Designing a minibinder for an archaeal DUF2769 protein

Our target is a DUF2769 domain-containing protein from Archaea.

Target sequence: MEKFLQIAKSMEGMSKEELAKSLEGKKSMCICGNCPSYDECTKNKEELLFCAIGKSECMITMKGCVCPSCPVTSDMGLTHSYFCTRGSEKQQRGM

Starting binder: SILKFIYRNVKKYYKNPSEDPMEGIQKLLYKLIKFVSSQSLSLKEKRFYSELIIYLINILIDKFVEDEKFRKLTKKNIRNMAKEIEQ

Predicted starting complex, target first:
């Protein structure tokens, strides 16, 4: 089974508390704060980990995407990018 | 052949790179991983093609990804992901 699918299945089995703890750990690896597209709105809302959580609440003007260089990408087996404007990995896969 | 598929796709990207090289190179990587992973291969062959893909993708990263920090980080991710071929 593909790495992302294994991880997604594992997360479905987690309690709310386990999932929150897991996501908090992944936020520490997230480099969205260093992305050229990360703007005042996303910074003020402290939004991170769009790949797992979903699209930003902000109206982001994309200036490229650094997610392919993000440690979360290899950690979760992510195959998509531009998560902040296109949605999470699951959403972009139609899951 | 597997070699022909890999070289053809890498050459095609080199000739017509995407507007966003990090996204484009990542999409290319997954295309190559998916193709090689679908083949009936020995562990030795999987290791060979994994390293070949890493080598060729690194050339594209060096050519098209301008920022040195993102080049290094992306190369690390590329290696980690290509090793899934050997699983």
């Amino acid at each position: 089974m593909e790495k992302f699918l294994q991880i997604a299945k594992s997360m479905e089995g987690m309690s709310k508390e386990e999932l929150a703890k897991s996501l908090e750990g992944k936020k520490s690896m997230c480099i969205c704060g260093n992305c050229p597209s990360y703007d005042e709105c996303t910074k003020n809302k402290e939004e991170l980990l769009f790949c797992a959580i979903g699209k930003s609440e902000c109206m982001i003007t994309m200036k490229g995407c650094v997610c392919p260089s993000c440690p979360v990408t290899s950690d979760m087996g992510l195959t998509h990018s531009y998560f902040c404007t296109r949605g999470s990995e699951k959403q972009q896969r139609g899951m | 052949s597997i070699l022909k598929f890999i070289y053809r796709n890498v050459k095609k990207y080199y000739k017509n790179p995407s507007e966003d090289p990090m996204e484009g190179i990542q999409k290319l990587l997954y295309k190559l991983i998916k193709f090689v992973s679908s083949q009936s291969l020995s562990l030795k062959e999987k290791r060979f093609y994994s390293e070949l893909i890493i080598y060729l993708i690194n050339i594209l990263i060096d050519k098209f990804v301008e920022d040195e920090k993102f080049r290094k980080l992306t190369k690390k991710n590329i290696r980690n992901m290509a090793k899934e071929i050997e699983q």

All the structures and binding effects we discuss are computed predictions, not measurements.

We begin with two edits to the binder, Q26M and N80H, which are predicted to weaken binding greatly. In the starting design, Gln26 rests against the target's Pro68, and Asn80 against its Ser74. Methionine is longer and less polar than glutamine, and histidine brings a ring. The variant cannot be placed reliably on the target, so we cannot see which edit is responsible. The starting design remains our parent, the best design so far.

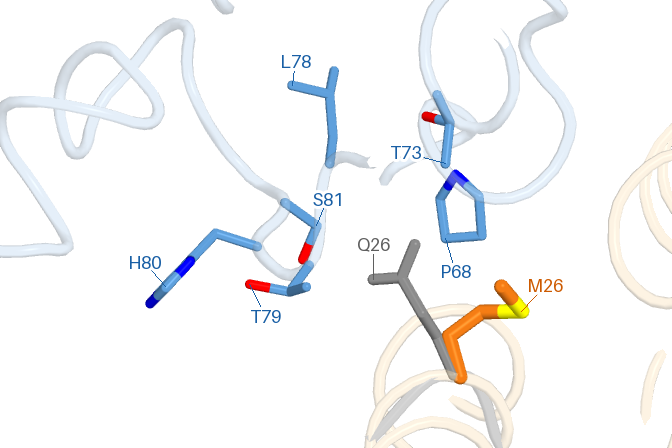
Q26M laid onto the parent's pose near target Pro68 and Leu78, with the old side chain gray, the new one orange and target residues blue. Only one of the repeated predictions is pictured each time, with dashes for its possible hydrogen bonds; the text counts only contacts that most of the models share.

Step two combines Q26L, I59K and T74F, and is expected to enhance affinity. Leu26, in the binder's second helix, keeps the contact with target Pro68. Phe74, in the fourth helix, touches target Ser69 as threonine did and also reaches Pro68. Position 59 has no lasting contact before or after. Elsewhere, the binder's Phe70 gains a contact with target Ile31 and a backbone hydrogen bond to Ser69. Its Asp20 loses a hydrogen bond to the backbone of target Cys65, and its Lys27 no longer sits near the like charge of target Arg86. Surrounding the proline ring with nonpolar side chains plausibly helps, though no edit is isolated. All three go into the new parent.

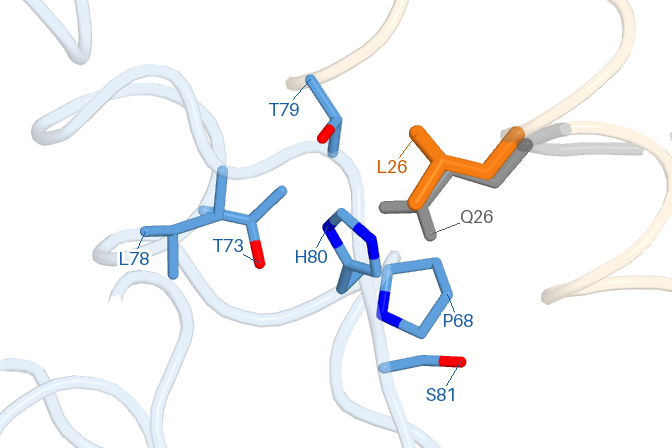
Q26L near target Pro68, Thr73 and Leu78.

Next come N77H and E84D, and predicted binding weakens sharply. The parent's Asn77, in the fourth helix, hydrogen bonds to the backbone of target Pro68 and Cys70, and to Ser74, which it also lies against. A histidine ring may be unable to reproduce the geometry of that small amide. Glu84 touches target Lys3, and aspartate has less reach. With no trustworthy model of the complex, these remain inferences, and we keep the parent.

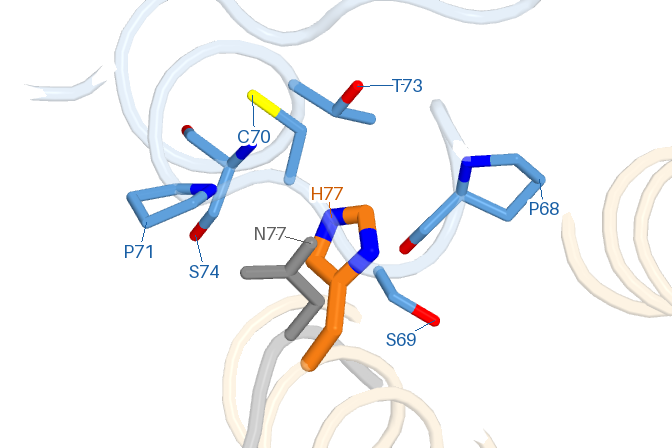
N77H beside target Pro68, Cys70 and Ser74.

L26D with F70K is expected to reduce affinity severely. The parent's Leu26 covers target Pro68, while its Phe70 lies against Ile31, Val66 and Ser69. Both edits put a charge against largely nonpolar surface, where shedding water is costly. That is a reasonable explanation, although the variant has no dependable bound structure to check it against. We discard both.

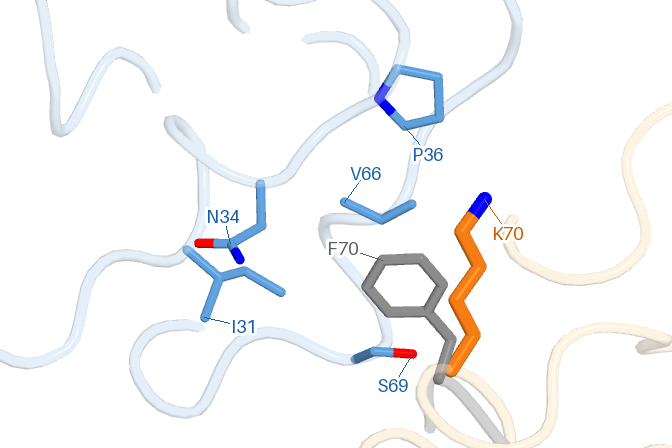
F70K laid onto the parent's pose near target Ile31, Val66 and Ser69.

In step five, D20E, F74A and E84L bring a large predicted loss of affinity. Asp20, on a binder loop, touches target Tyr82 and hydrogen bonds to it, and glutamate would carry the acid group farther out. Alanine removes the ring that meets target Pro68 and Ser69, and leucine removes the charge beside Lys3. The binder's position becomes uncertain, and the parent stays.

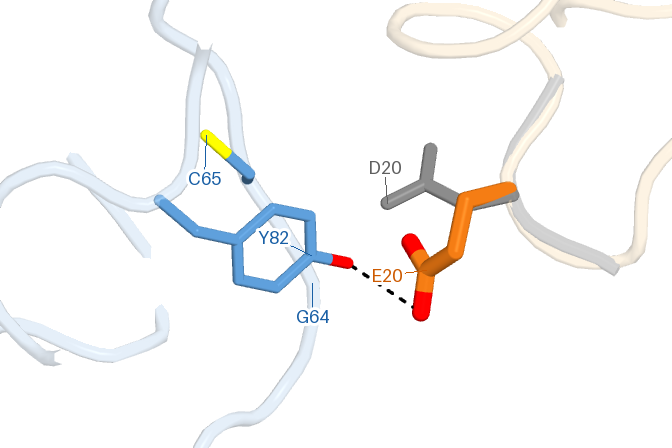
D20E near target Gly64, Cys65 and Tyr82.

Now take M22A, E23N and K69S, which are predicted to weaken binding substantially. In the second helix, Met22 nestles against target Val66 and Pro68. Its neighbor Glu23 hydrogen bonds to target Ser81, leans on Tyr82 and forms a salt bridge with Arg86. Alanine offers little to pack with, and asparagine is shorter and neutral. The binder's Lys69 only grazes target Asn34, so the other two edits seem likelier causes. No clear binding mode emerges, and nothing is kept.

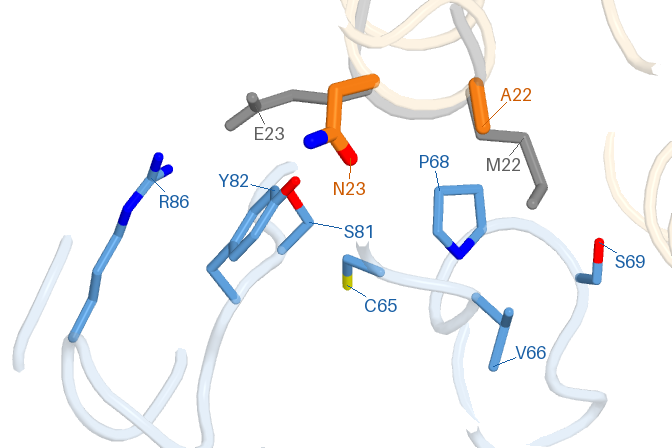
E23N and M22A laid onto the parent's pose near target Val66, Pro68, Ser81, Tyr82 and Arg86.

Step seven, with Y13F, S18P and E84A, is predicted to strengthen binding. Position 13 in the binder's first helix and position 18 in a loop have no persistent target contact before or after, and Ala84 gives up the contact with target Lys3. The contacts therefore don't explain the gain. Proline might stiffen the loop, and alanine suits a helix, but that is conjecture. We carry all three forward, noting that the Lys3 contact appears dispensable.

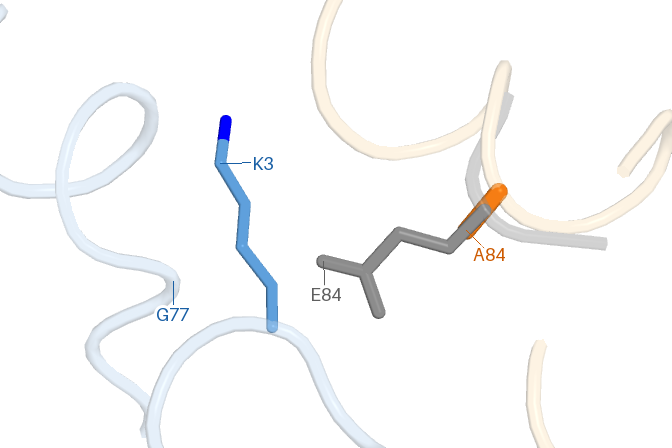
E84A with target Lys3 and Gly77.

On this new parent, S37K and M81I are expected to reduce affinity considerably. Ser37, in the second helix, makes no regular contact with the target, and lysine adds a positive charge there. Met81, in the fourth, lies against target Thr73 and Ser74, and isoleucine is shorter and branched. The model cannot settle on a complex, leaving the cause open, and the pair is set aside.

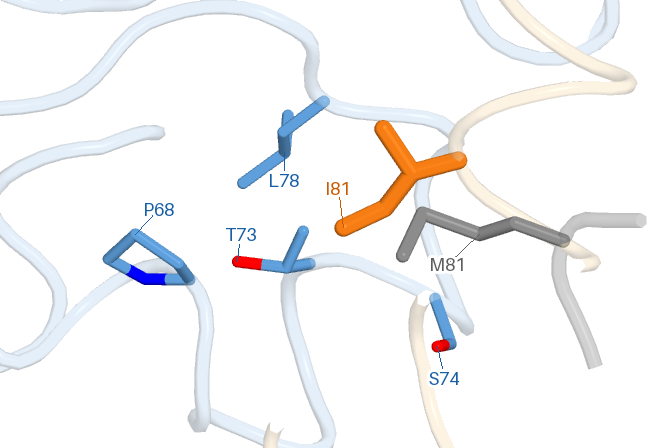
M81I near target Pro68, Thr73, Ser74 and Leu78.

Step nine tries S37K and M81I together with K69T, and again affinity is predicted to fall far below the parent's. Threonine removes a long, charged side chain that just brushes target Asn34. That does not rescue the other two edits or restore a reliable placement, so the parent is unchanged.

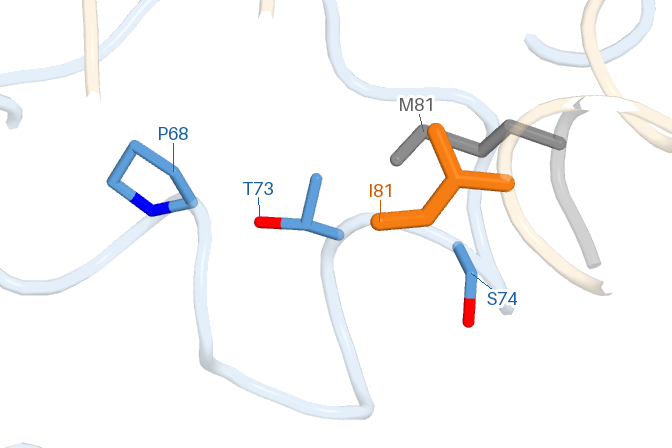
M81I laid onto the parent's pose near target Pro68, Thr73 and Ser74.

E23K, F74Y and N77D follow, with a steep drop in expected affinity. Lysine turns the salt bridge with target Arg86 into a potential repulsion. Tyrosine adds a hydroxyl to the ring beside target Pro68. Aspartate has nearly the shape of asparagine but cannot donate hydrogen bonds to backbone carbonyls. Any of these could account for the unresolved complex, and we keep none.

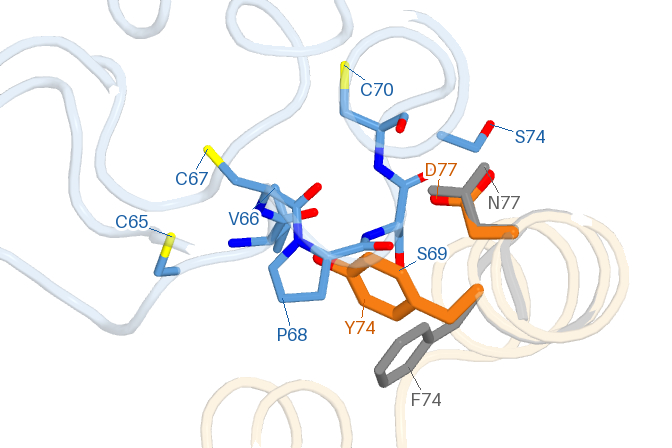
N77D and F74Y laid onto the parent's pose near target Pro68, Ser69, Cys70 and Ser74.

Step eleven pairs K69T with M81I, and binding is predicted to be much weaker. Once more the binder finds no definite position, this time with its Ser37 intact, so S37K is not needed for such a loss. The parent's contacts, lightly with target Asn34 and with Thr73 and Ser74, don't tell us why. M81I recurs in these variants, but always with another edit. The parent stands.

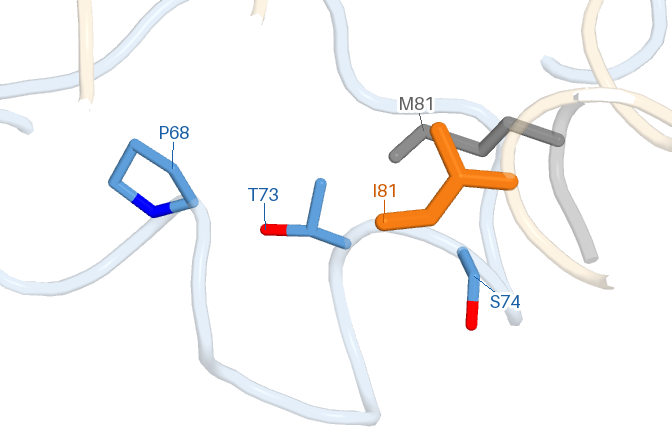
M81I overlaid on the parent's pose beside target Pro68, Thr73 and Ser74.

With E23L, K69E and N77T, we expect affinity to be greatly reduced. Leucine can make neither the hydrogen bond to target Ser81 nor the salt bridge to Arg86. Threonine is probably too short to span the target's backbone and Ser74 as asparagine does, and glutamate reverses a charge at the interface's edge. The bound arrangement is uncertain, and we drop these edits.

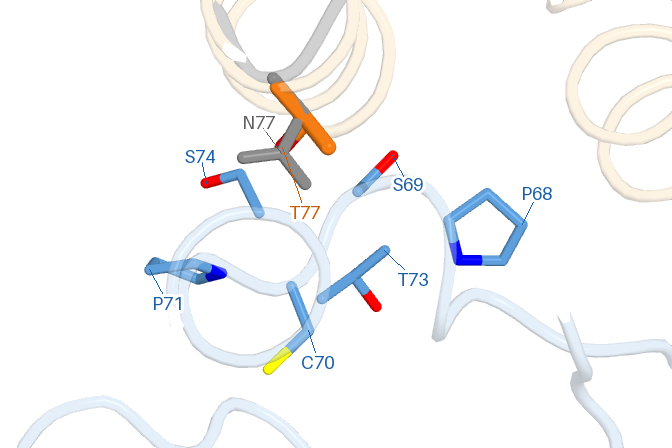
N77T near target Pro68, Cys70 and Ser74.

D20S and F74H make up step thirteen, which is predicted to weaken binding markedly. Serine keeps a hydrogen bonding group but may not reach target Tyr82. Histidine keeps a flat ring, though a smaller and more polar one, probably a poorer partner for target Pro68. There is no convincing complex to confirm either idea, and we stay with the parent.

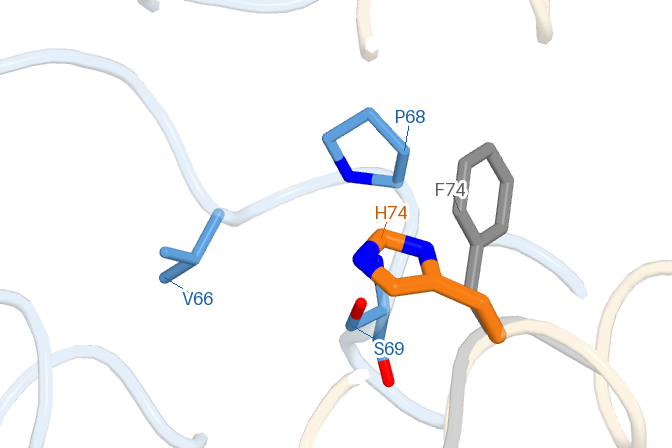
F74H beside target Val66, Pro68 and Ser69.

Then we have M22F, F74S and M81L, for another large predicted reduction in affinity. A rigid ring replaces the flexible methionine against target Val66 and Pro68, serine withdraws the nonpolar surface from Pro68's other partner at binder position 74, and leucine reshapes the contact with target Thr73 and Ser74. The variant docks ambiguously, perhaps because it crowds one spot while emptying another. It is not kept.

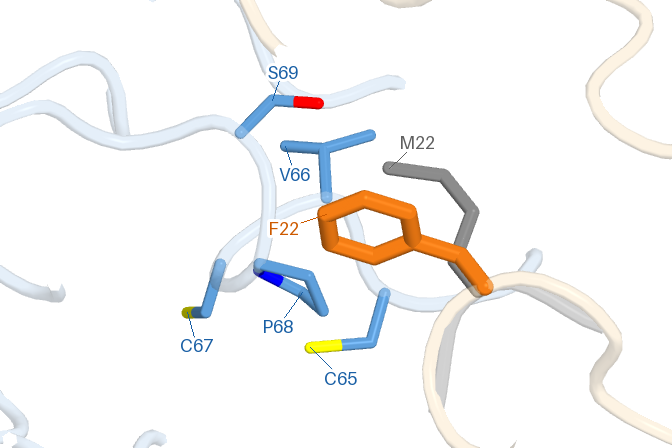
M22F laid onto the parent's pose near target Val66 and Pro68.

Step fifteen introduces M22P, Q39K and F70H, and computed binding is far weaker. Proline may disturb the second helix as well as losing methionine's reach toward target Val66 and Pro68. Histidine brings polarity to the contact with target Ile31 and Val66. The binder's Gln39 is on a loop with no stable target contact. The complex is poorly defined, and the parent remains.

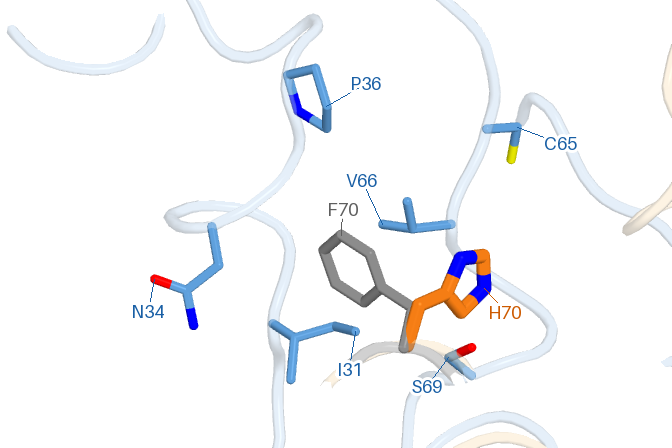
F70H laid onto the parent's pose near target Ile31, Val66 and Ser69.

D20G, L73F and F74M are expected to cut affinity sharply. Glycine leaves no side chain to meet target Tyr82. The binder's Leu73 and Phe74 both touch target Ser69, and these edits in effect shift the aromatic ring one position along the helix. No reliable fit results, which may mean that the location of the bulk matters as well as its greasiness. We retain the parent.

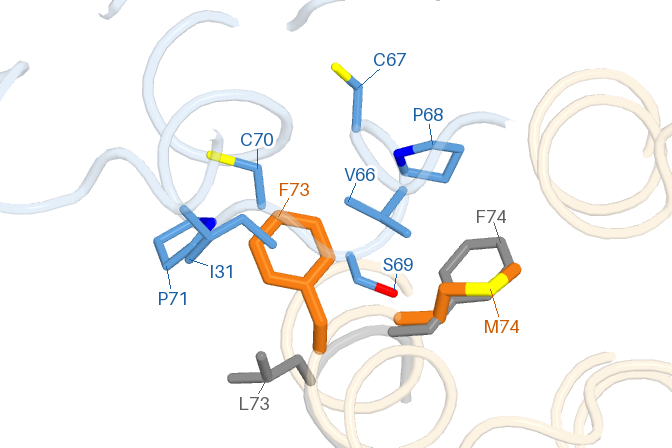
L73F and F74M laid onto the parent's pose near target Pro68, Ser69 and Pro71.

For M22E with F70M, the prediction is a major weakening of binding. The parent's Met22 and Phe70 both touch target Val66. Glutamate puts a charge on that nonpolar patch, while methionine stays nonpolar but lacks the ring's broad face. Without a credible complex we cannot separate the two effects, and neither edit survives.

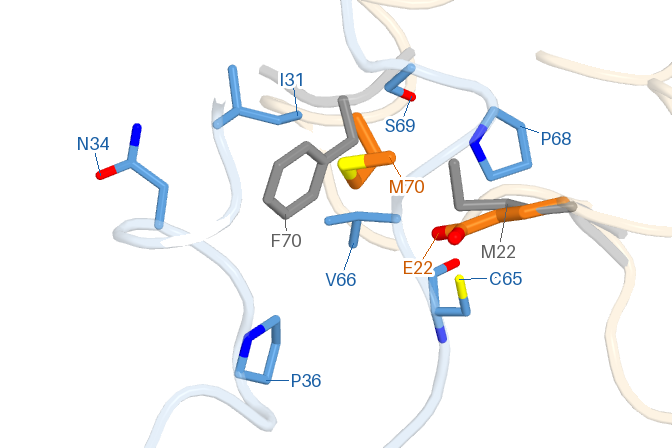
F70M and M22E laid onto the parent's pose near target Ile31, Val66 and Pro68.

Step eighteen, M22L, K69T and N77S, is also expected to reduce affinity greatly. Leucine is a mild substitute beside target Val66 and Pro68, and Lys69 hardly engages the target. Serine, however, probably cannot replace Asn77's hydrogen bonds to the target's backbone and Ser74. The placement is again doubtful, as in every variant that alters this asparagine. The parent is kept.

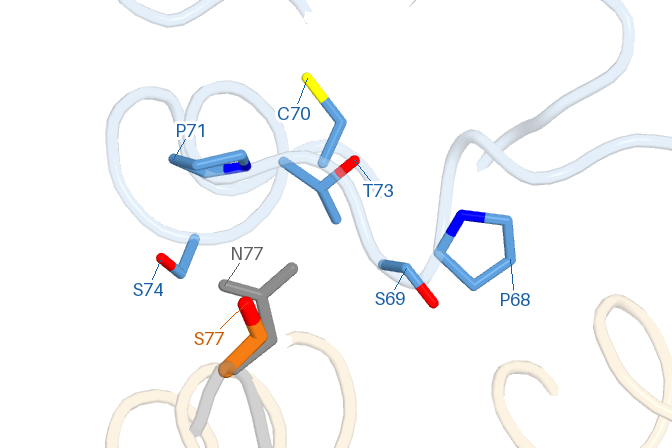
N77S laid onto the parent's pose near target Pro68, Cys70 and Ser74.

Step nineteen joins K34D with M81I and is predicted to strengthen binding. Ile81 keeps the contact with target Ser74 and loses the one with Thr73. Binder position 34, in the second helix, has no sustained target contact as either lysine or aspartate, so the contacts don't explain the gain. Isoleucine at 81 is evidently acceptable in the right company. Its earlier variants added a positive charge or removed Lys69, whereas this one turns a positive charge negative, so a longer-range electrostatic effect is possible but unproven. Both edits are carried forward.

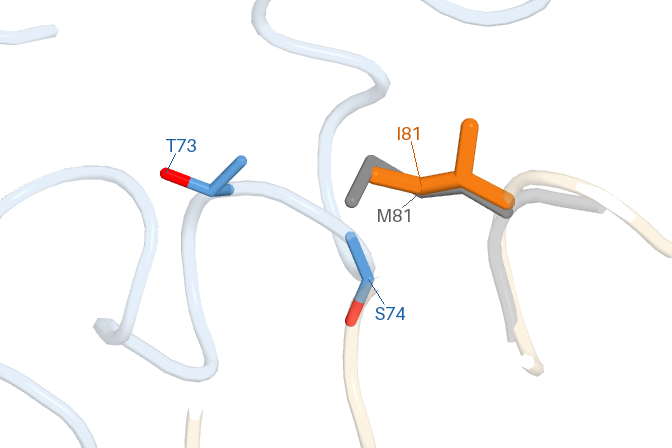
M81I beside target Thr73 and Ser74.

This is our best design overall, carrying Y13F, S18P, Q26L, K34D, I59K, T74F, M81I and E84A. It is expected to bind far more strongly than the starting design, and its interface is modelled with confidence.

Final binder: SILKFIYRNVKKFYKNPPEDPMEGILKLLYKLIDFVSSQSLSLKEKRFYSELIIYLINKLIDKFVEDEKFRKLFKKNIRNIAKAIEQ

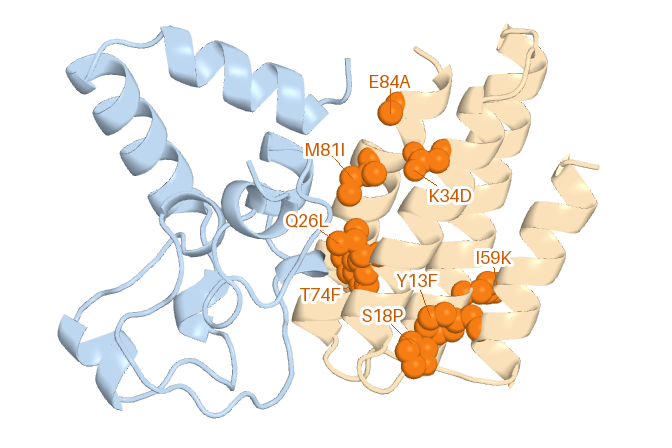
The whole final complex, with the target pale blue, the binder pale orange and side chains that differ from the start as orange spheres.

So what does this target want? The predictions favor nonpolar cover for its Ile31, Val66, Pro68 and Ser69, supplied by the binder's second and fourth helices: flexible Met22, aliphatic Leu26 and Leu73, and aromatic Phe70 and Phe74. They favor a small amide at binder position 77, hydrogen bonding to the backbone of target Pro68 and Cys70 and to Ser74, with nonpolar Ile81 alongside. They also favor acids at binder positions 20 and 23, with Asp20 bonding to target Tyr82 and Glu23 to Ser81 and Arg86. The binder's Tyr30, never edited, lies against target Leu78 and Thr79 and hydrogen bonds to the Leu78 backbone.

The predictions disfavor charges on the nonpolar patch, smaller or more polar replacements for the two interface phenylalanines, loss of the acid facing target Arg86, and replacement of the binder's Asn77. Since every step changes several residues, these preferences are inferred from combinations, and as M81I shows, the same edit can fare very differently with different partners.